Client: One tryptophan catches my eye: it sits in the target's loop between a helix and a strand, and the starting nanobody meets it only backbone to backbone. What are we looking at?

Consultant: The target is a putative pterin-4-alpha-carbinolamine dehydratase from bacteria. No binding has been measured here: the structures are computed, and so are the rankings that compare one design with another.

Client: Here are the two chains, each numbered straight along from its first residue.
Target: MTLRLLQTDEIAARLEALHGWSFRDDSLYREFAFPDFAHAFGFISAVAVIAESLGHHPNWSNVYNRVTVRLTTHDVGGVTELDFDLAQRISVLDIKGGVYG
Starting nanobody: EVQLLESGGGLVQAGDSLRLSCAASGRTFGLFAMGWFRQAPGKEREFVAAINQVIGRTYYADSVKGRFTISRDNAKNTVYLQMNSLKPEDTAIYYCAARPLGGAEYLSNEEYYDYWGQGTQVTVSS

Predicted starting complex, target first:
Amino acid sequence: MTLRLLQTDEIAARLEALHGWSFRDDSLYREFAFPDFAHAFGFISAVAVIAESLGHHPNWSNVYNRVTVRLTTHDVGGVTELDFDLAQRISVLDIKGGVYG
Amino acid sequence: EVQLLESGGGLVQAGDSLRLSCAASGRTFGLFAMGWFRQAPGKEREFVAAINQVIGRTYYADSVKGRFTISRDNAKNTVYLQMNSLKPEDTAIYYCAARPLGGAEYLSNEEYYDYWGQGTQVTVSS
């Protein structure tokens, strides 16, 4: 599995097409809000399954109904294709008709 | 934390041109997009223009497209708004704003801008 550090131009161009995500502290960043903790935890659980299938896991936190997700590849010190792949898969869950909802 | 300082506002006649500047200073931990918003008396603040500072792609509100040009000087951490063919309807306080780089559709939504300047007045006489 090849982990190439993406250049800033590549990140900037791809971010424009990635709804809800931004670049902060060498990471793809997004906050999610849900109706309650149960929905937030269901989302976390769905993301965990996807992350495990990719062998790539977010740095994240949860407070009640909010989940903060940060994606980066620590081995190379920045954002890679795996981070964008995971971000896209998470975004599909957030779309109406996704896995948890 | 980013600090933004606008300059270049003033009183001009309809049809004139004016160039606004926004100098960014302070520490940032990421890539930024920069934008201009304006607020006329008694109206809500509205989007004017934005630029993806990394790749240089620009975005404009329909009301100013063709007349206003946003540009950047990354060496000076400065963005510019060149305003040509000014109309009395362009009278407003113009605000520079900055946000973490992200999805393009968020560039026109002021809620996603984390840092704001104090504003500079532009007044266009008939």
């Amino acid at each position: 599995m090849t982990l190439r550090l993406l250049q800033t131009d590549e990140i900037a161009a791809r971010l424009e097409a990635l709804h809800g995500w931004s670049f902060r502290d060498d990471s793809l960043y997004r906050e999610f809000a849900f109706p309650d903790f149960a929905h937030a935890f269901g989302f976390i659980s769905a993301v965990a399954v996807i992350a495990e299938s990719l062998g790539h896991h977010p740095n994240w936190s949860n407070v009640y109904n909010r989940v903060t997700v940060r994606l980066t590849t620590h081995d190379v010190g920045g954002v890679t294709e795996l981070d964008f792949d995971l971000a896209q898969r998470i975004s599909v869950l957030d779309i109406k008709g996704g896995v948890y909802g | 934390e980013v600090q933004l300082l606008e300059s270049g506002g003033g009183l001009v006649q309809a049809g004139d041109s004016l160039r606004l500047s926004c100098a960014a200073s302070g520490r940032t931990f990421g890539l930024f997009a920069m934008g201009w918003f304006r607020q006329a008396p008694g109206k809500e603040r509205e989007f004017v223009a934005a630029i993806n500072q990394v790749i240089g792609r620009t975005y404009y509100a329909d009301s100013v497209k063709g007349r206003f040009t946003i540009s950047r000087d990354n060496a000076k951490n400065t963005v510019y708004l060149q305003m040509n063919s000014l109309k009395p309807e362009d009278t407003a306080i113009y605000y520079c704003a900055a946000r973490p780089l992200g999805g393009a559709e968020y560039l026109s939504n002021e809620e996603y801008y984390d840092y704001w300047g104090q504003g500079t007045q532009v007044t266009v006489s008939s």

Consultant: The tryptophan is the target's Trp21. Before it runs a helix offering Thr8, Ala12, Leu15 and Glu16, then a loop with His19 and Gly20; after it comes a strand with Phe23 and Arg24. In the starting model, the binder's CDR1 places Leu31 on Thr8 and Phe23. CDR2 gathers around Glu16, with Arg57 in a salt bridge and Asn52 and Tyr59 in hydrogen bonds, while Val54 and Ile55 pack on Ala12 and Ala13. CDR3 lays Leu101 on Ala12 and Leu15, pairs its backbone with the target's, and reaches His19 through Glu105 and Tyr106.

Client: Start with the binder's Gly103, the CDR3 residue that pairs with Trp21. What does Gly103Asp do?

Consultant: It ranks level with the parent, which stays as it is. Gly103 has a backbone hydrogen bond with Trp21. Asp103 loses that and packs on His19 instead, while neighbouring Glu105 stops packing there. One contact seems to be traded for another, which would fit a result so close to even.

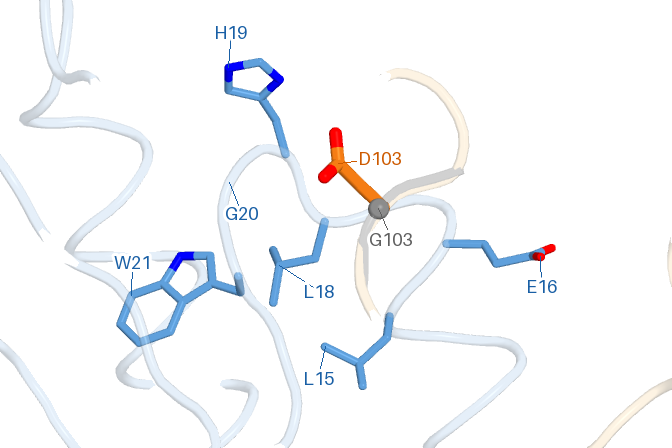
Gly103Asp in close-up, with the old residue gray, the new side chain orange and the target's residues, including His19 and Trp21, blue. In every panel, a dashed line is a polar contact in that particular model; the text goes by what most predictions agree on, which may be fewer bonds.

Client: And a greasy residue at the same place, together with a change next to His19: Gly103Leu and Glu105Ser?

Consultant: That pair ranks worse, so the parent holds. Glu105 had hydrogen-bonded to His19 and packed on it, and serine is too short to be an obvious replacement. The model doesn't place either new residue with confidence, so the new contacts can't be read, and the two substitutions can't be told apart.

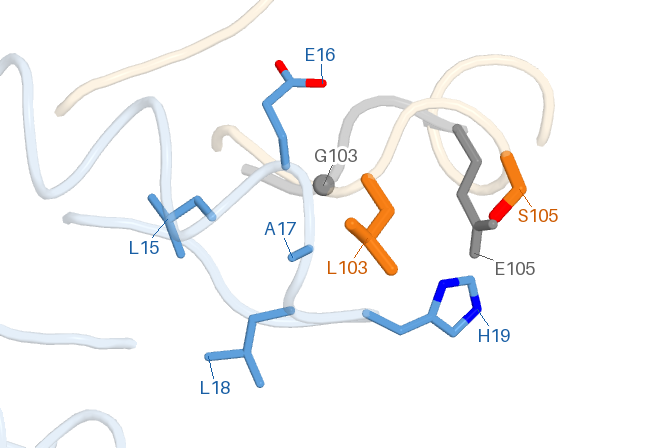
Gly103Leu and Glu105Ser beside the target's Glu16, Leu18 and His19.

Client: The next round charges two positions: Tyr59Glu in CDR2 and Gly103Arg in CDR3.

Consultant: Together they are expected to hurt, and they are not kept. Tyr59 had a hydrogen bond to the target's Glu16. A glutamate there would bring a second negative charge towards the first, a likely source of repulsion. Arg103 may contribute too, but neither residue gets a trustworthy position, so the blame can't be divided.

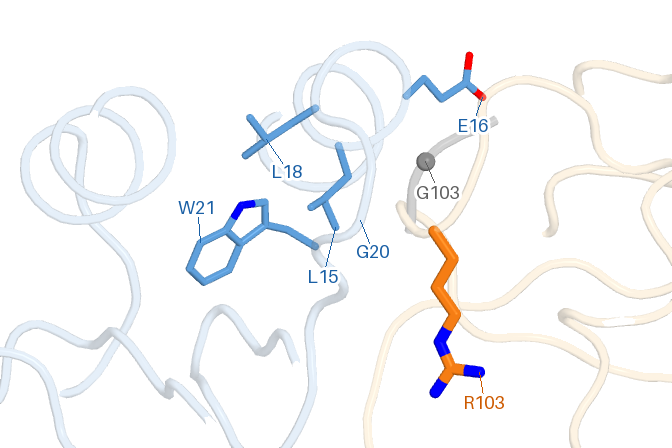
Gly103Arg near the target's Glu16, Gly20 and Trp21.

Client: Now a single substitution, Gly102Ile, just before Gly103. How does it fare?

Consultant: Worse than the parent. Gly102 makes only light contact with Leu15, Glu16, Trp21 and Ser22, yet that closeness suggests little spare room. Isoleucine's bulk probably disturbs the fit, though its predicted placement is too uncertain to show how.

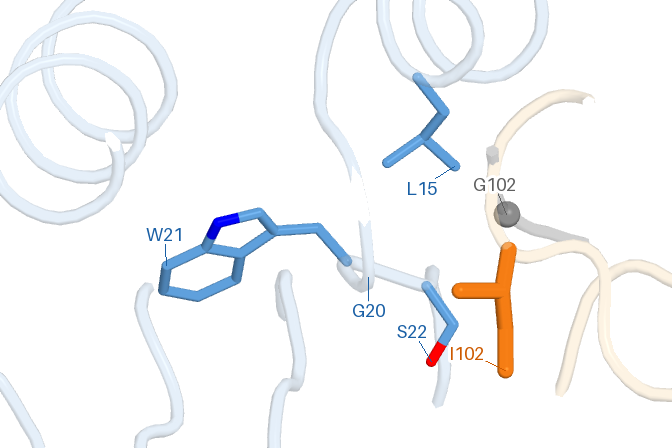
Gly102Ile close to the target's Leu15, Gly20, Trp21 and Ser22.

Client: What about Asn52Gly in CDR2 with Leu101Pro in CDR3?

Consultant: The pair ranks worse, and the parent remains. Asn52 hydrogen-bonded to Glu16, and glycine has no side chain to do so. Leu101 packed on Ala12 and Leu15 while its backbone paired with Phe23's; proline lacks the backbone N–H that such pairing often relies on. Either loss could matter, and the new pose is unclear.

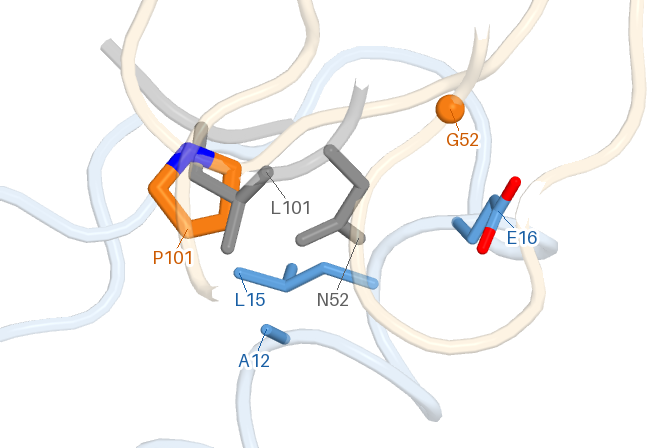
Leu101Pro and Asn52Gly around the target's Ala12, Leu15 and Glu16.

Client: Then Val54Asn, at the CDR2 residue facing the helix, with Glu105Thr by His19?

Consultant: Expected to hurt, so it goes no further. Val54 packs on Ala12, a small greasy patch where a polar asparagine looks like a poor match. Thr105 also gives up the charged side chain that had reached His19. The round doesn't separate the two, and the model is unsure of both.

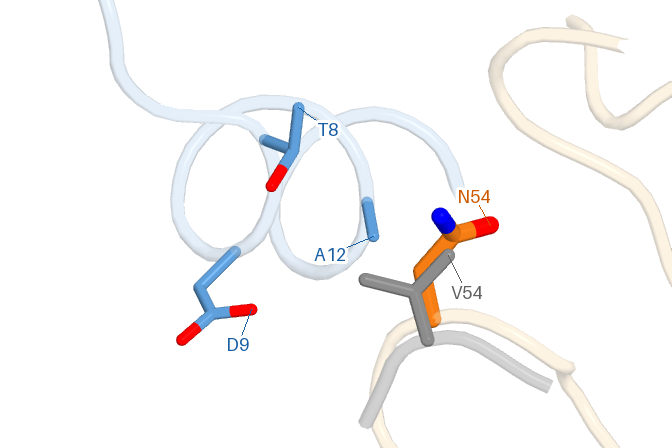
Val54Asn, laid onto the earlier design's pose, facing the target's Thr8, Asp9 and Ala12.

Client: Tyr106 is the other CDR3 residue on His19, and it also packs on Gly20. Suppose it becomes serine, Tyr106Ser, and nothing else changes.

Consultant: This one ranks better and becomes the parent. The contacts don't explain it. Tyrosine's hydrogen bond to His19 and its packing on His19 and Gly20 all disappear, Ser106 holds no lasting contact with the target, and Asn52 loses its hydrogen bond to Glu16 as well. The safe reading is that the large aromatic side chain is not needed here, whatever its contacts suggested.

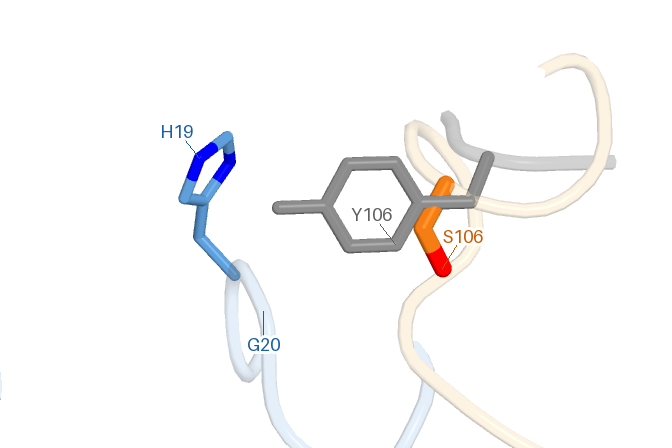
Tyr106Ser near the target's His19 and Gly20.

Client: With Ser106 in place, the next round enlarges two residues: Leu31Phe in CDR1 and Gly102Met in CDR3.

Consultant: The result ranks far worse, and the Ser106 parent stays. Leu31 now packs on Thr8, Ile11 and Phe23, a pocket a rigid phenylalanine may not fit. Gly102 again sits close to the target with only light touches, and methionine adds bulk there. Since both changed at once and neither is placed reliably, the damage can't be assigned.

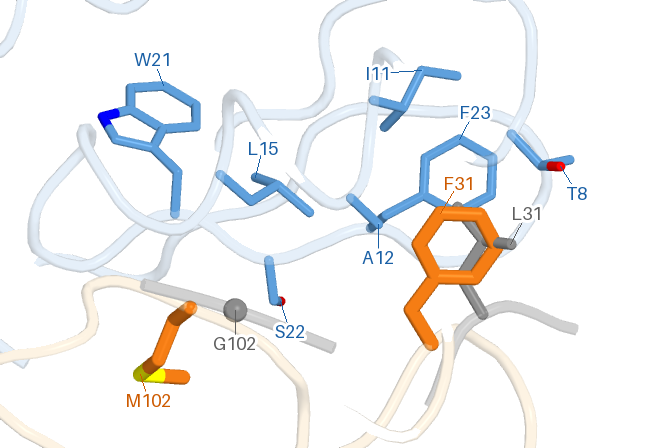
Leu31Phe and Gly102Met among the target's Thr8, Ile11, Leu15, Trp21 and Phe23.

Client: Same CDR1 position, different side chain: Leu31Met, paired with Gly103Ser.

Consultant: Together these rank better, and both are carried forward. Met31 packs on the same Thr8, Ile11 and Phe23 as leucine did. Ser103 gives up the backbone bond with Trp21 and instead brushes lightly against the target from Leu15 to Trp21. Both new residues are modest in size, which may let them settle without strain, but the gain belongs to the pair.

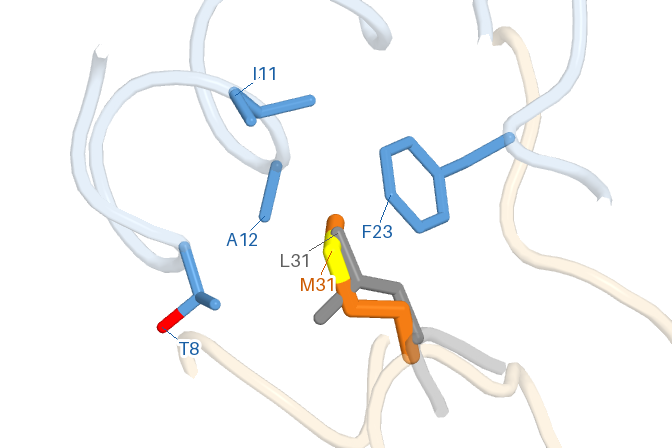
Leu31Met against the target's Thr8, Ile11, Ala12 and Phe23.

Client: So the parent now has Met31, Ser103 and Ser106. Next come Asn52Asp and Leu101Ile.

Consultant: They are expected to hurt badly, and the parent is unchanged. Asn52 by now only grazes Ala12 and Glu16, but an aspartate would set a negative charge near Glu16's own. Leu101 still packs on Ala12 and Leu15 and pairs with Phe23 through its backbone; isoleucine is just as greasy but shaped differently. Which change does more harm is unknown, as no clear pose emerges.

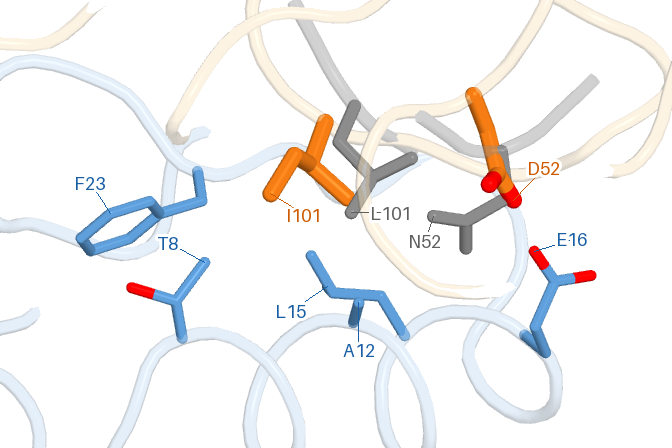
Leu101Ile and Asn52Asp near the target's Ala12, Leu15, Glu16 and Phe23.

Client: Now Tyr59Asn in CDR2, with Asp114Glu late in CDR3, where the aspartate has a salt bridge to the target's Arg24.

Consultant: This pair ranks better and is kept. Glu114 preserves the salt bridge with Arg24, since the negative charge is unchanged. Asn59 loses tyrosine's hydrogen bond to Glu16 and finds no stable partner, while neighbouring Ile55 begins to pack on Glu16. The contacts give no clear account of the gain, and neither substitution can claim it alone.

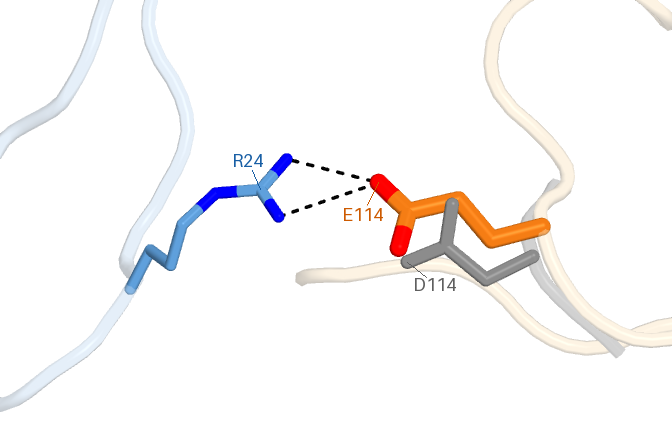
Asp114Glu reaching towards the target's Arg24.

Client: With Asn59 and Glu114 now in the parent, what becomes of Arg57 in CDR2, the one that bridges to Glu16, when it is replaced in Arg57His?

Consultant: Almost nothing changes in the ranking: the two designs come out about equal, and the parent keeps its arginine. His57 swaps the salt bridge for a hydrogen bond to Glu16 and still packs on it, and Ile55 adds packing on Ala12. A polar partner for Glu16 survives, which probably explains the tie.

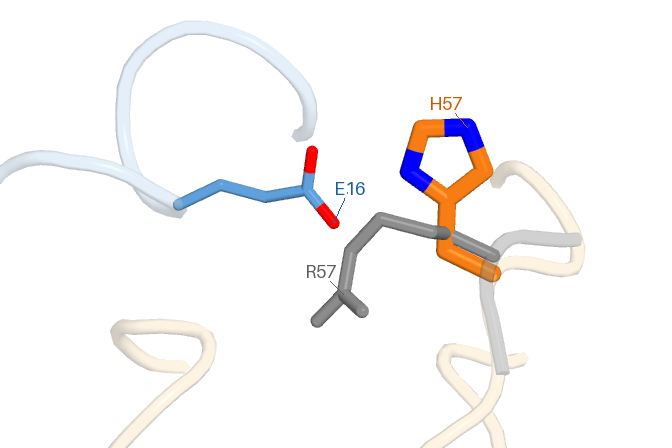
Arg57His beside the target's Glu16.

Client: And if the charge at that position is reversed, Arg57Glu, along with Met31Tyr in CDR1?

Consultant: Far worse, so both are dropped. Glu57 would put like charge against Glu16 where a salt bridge had been, and repulsion is the natural suspicion. Yet Met31 had been packing on Thr8, Ile11, Ala12 and Phe23, and the bulky tyrosine may fit poorly there. The prediction can't settle where either one goes, so both remain suspects.

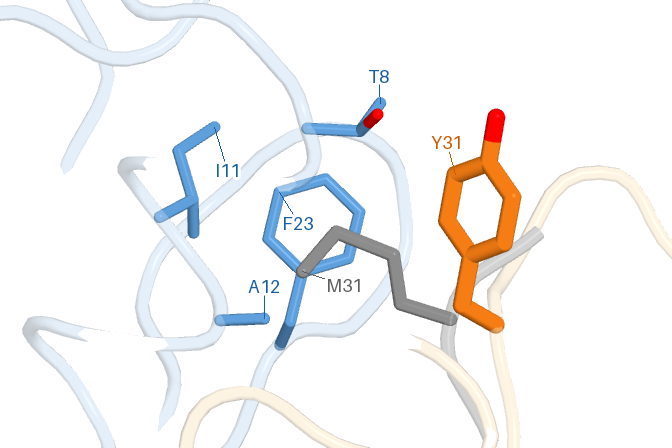
Met31Tyr, laid onto the earlier design's pose, by the target's Thr8, Ile11, Ala12 and Phe23.

Client: The next round is in CDR3: Pro100Glu, and Ser103Gly, which restores the starting glycine at 103.

Consultant: It ranks far worse than the parent. Pro100 lies lightly against Ser22, Phe23 and Arg24. A glutamate near Arg24 sounds attractive, so simple charge matching doesn't explain the drop. Ser103's light touches along the loop are also at stake, but with an uncertain pose and two changes, the cause stays open.

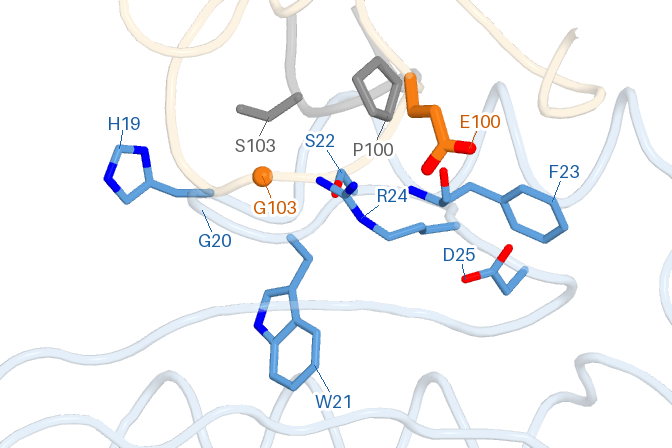
Ser103Gly and Pro100Glu, laid onto the earlier design's pose, near the target's His19, Trp21, Phe23 and Arg24.

Client: Tyr112 sits near the end of CDR3 and only grazes the target's Gly20. Does Tyr112Ile matter?

Consultant: Yes, it ranks worse, and the tyrosine stays. Ile112 has no lasting contact with the target, and two neighbours suffer: Leu101 stops packing on Leu15, and Glu105 stops packing on His19. Tyr112 may therefore help hold the loop in shape more than it grips the target itself.

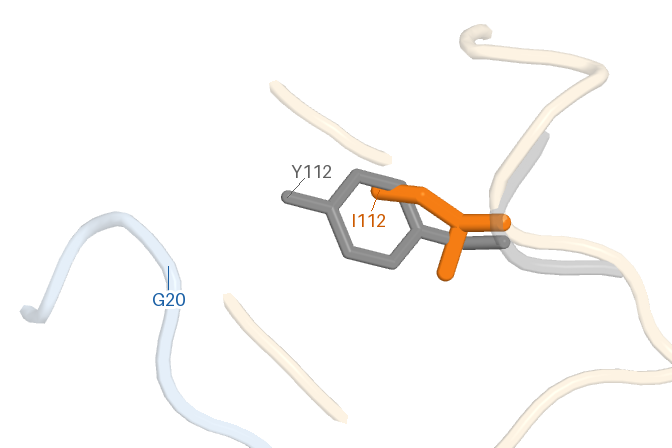
Tyr112Ile near the target's Gly20.

Client: Back to 103, with a larger polar side chain: Ser103Asn.

Consultant: It ranks about the same, so serine remains. Asn103 packs on Leu18 and His19, and its side chain hydrogen-bonds to the backbone of Gly20. In exchange, Glu105 loses both its hydrogen bond to His19 and its packing there. The new contacts seem to be paid for by the old ones.

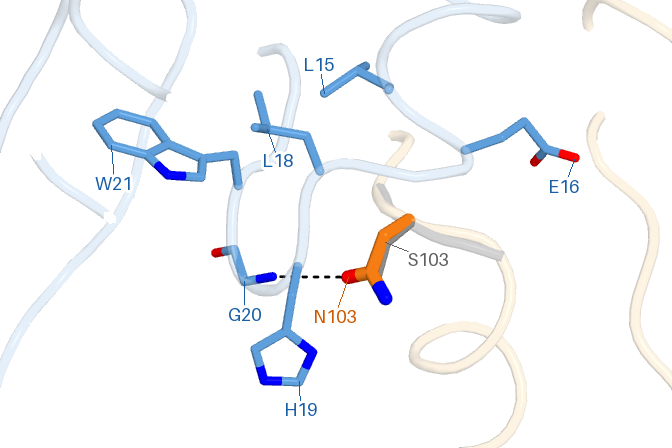
Ser103Asn along the target's Leu18, His19, Gly20 and Trp21.

Client: Then Val54Ala in CDR2, combined with Tyr112Arg in CDR3?

Consultant: Expected to hurt, and not adopted. Ala54 is smaller than valine and only skims Thr8, Asp9 and Ala12 instead of packing on Ala12. Arg112 does gain a side-chain hydrogen bond to the backbone of Gly20, but Met31 no longer packs on Ile11 or Ala12, and Leu101 leaves Leu15. The lost greasy packing probably outweighs the one new bond, though the pair can't be split.

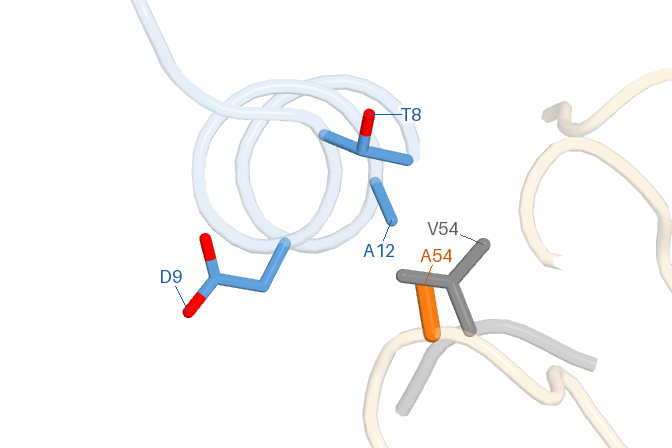
Val54Ala facing the target's Thr8, Asp9 and Ala12.

Client: Two valines next: Asn52Val in CDR2 and Ala104Val in CDR3, where Ala104's backbone pairs with Glu16.

Consultant: The ranking hardly moves, and the parent is retained. Val104 keeps the backbone bond with Glu16 but not alanine's packing on it, and Val52 merely touches Ala12. Elsewhere, Ile55 gains packing on Ala12 and Leu101 on Phe23, while Met31 loses Thr8, Ile11 and Ala12. Gains and losses seem to cancel.

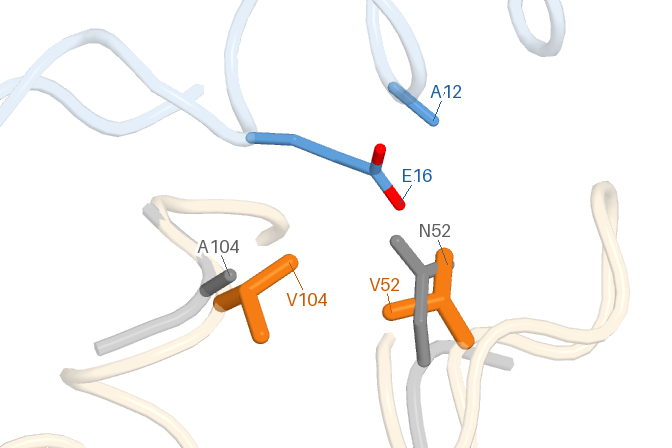
Ala104Val and Asn52Val near the target's Ala12 and Glu16.

Client: Which design stands as the best of them all?

Consultant: The parent from the Tyr59Asn and Asp114Glu round. It differs from the start by Leu31Met, Tyr59Asn, Gly103Ser, Tyr106Ser and Asp114Glu, and it ranks far better than the start in the predictions, with a modelled interface of moderate confidence.
Best design: EVQLLESGGGLVQAGDSLRLSCAASGRTFGMFAMGWFRQAPGKEREFVAAINQVIGRTNYADSVKGRFTISRDNAKNTVYLQMNSLKPEDTAIYYCAARPLGSAESLSNEEYYEYWGQGTQVTVSS

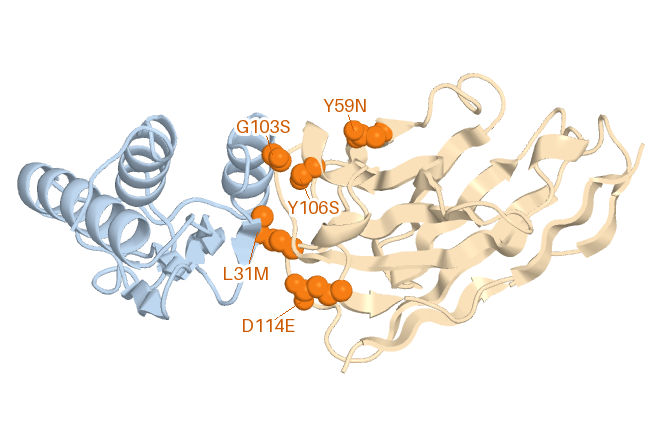
The whole complex, target pale blue and nanobody pale orange, with the side chains that differ from the start shown as orange spheres.

Client: What, then, does this target want from a binder?

Consultant: The predictions favor a greasy core with charges matched around it. At 31, a flexible, medium-sized side chain, leucine or methionine, suits Thr8, Ile11 and Phe23; the aromatic versions rank far worse, though always with a second change. Valine at 54 and leucine at 101 cover Ala12 and Leu15, and every replacement tried there ranks worse, again in pairs.

Client: And the charged residues?

Consultant: Glu16 favors arginine at 57, with histidine about as good. Negative charges facing Glu16, at 52, 57 or 59, appear only in losing pairs, so they are best avoided. An acid at 114 suits Arg24, and a glutamate at 105 suits His19, where serine and threonine both sit in worse-ranked pairs.

Client: Where should a designer hold back on size?

Consultant: At 102, keep glycine: isoleucine alone is expected to hurt. At 103, small or polar residues do well enough: serine is in the best design, and aspartate and asparagine each tie with their parents. At 106, serine ranks better than tyrosine, even with fewer contacts. But don't trim every tyrosine, because Tyr112 barely touches the target and still ranks better than isoleucine. Contacts are a guide here, not a tally to maximize, and all of this awaits a measurement.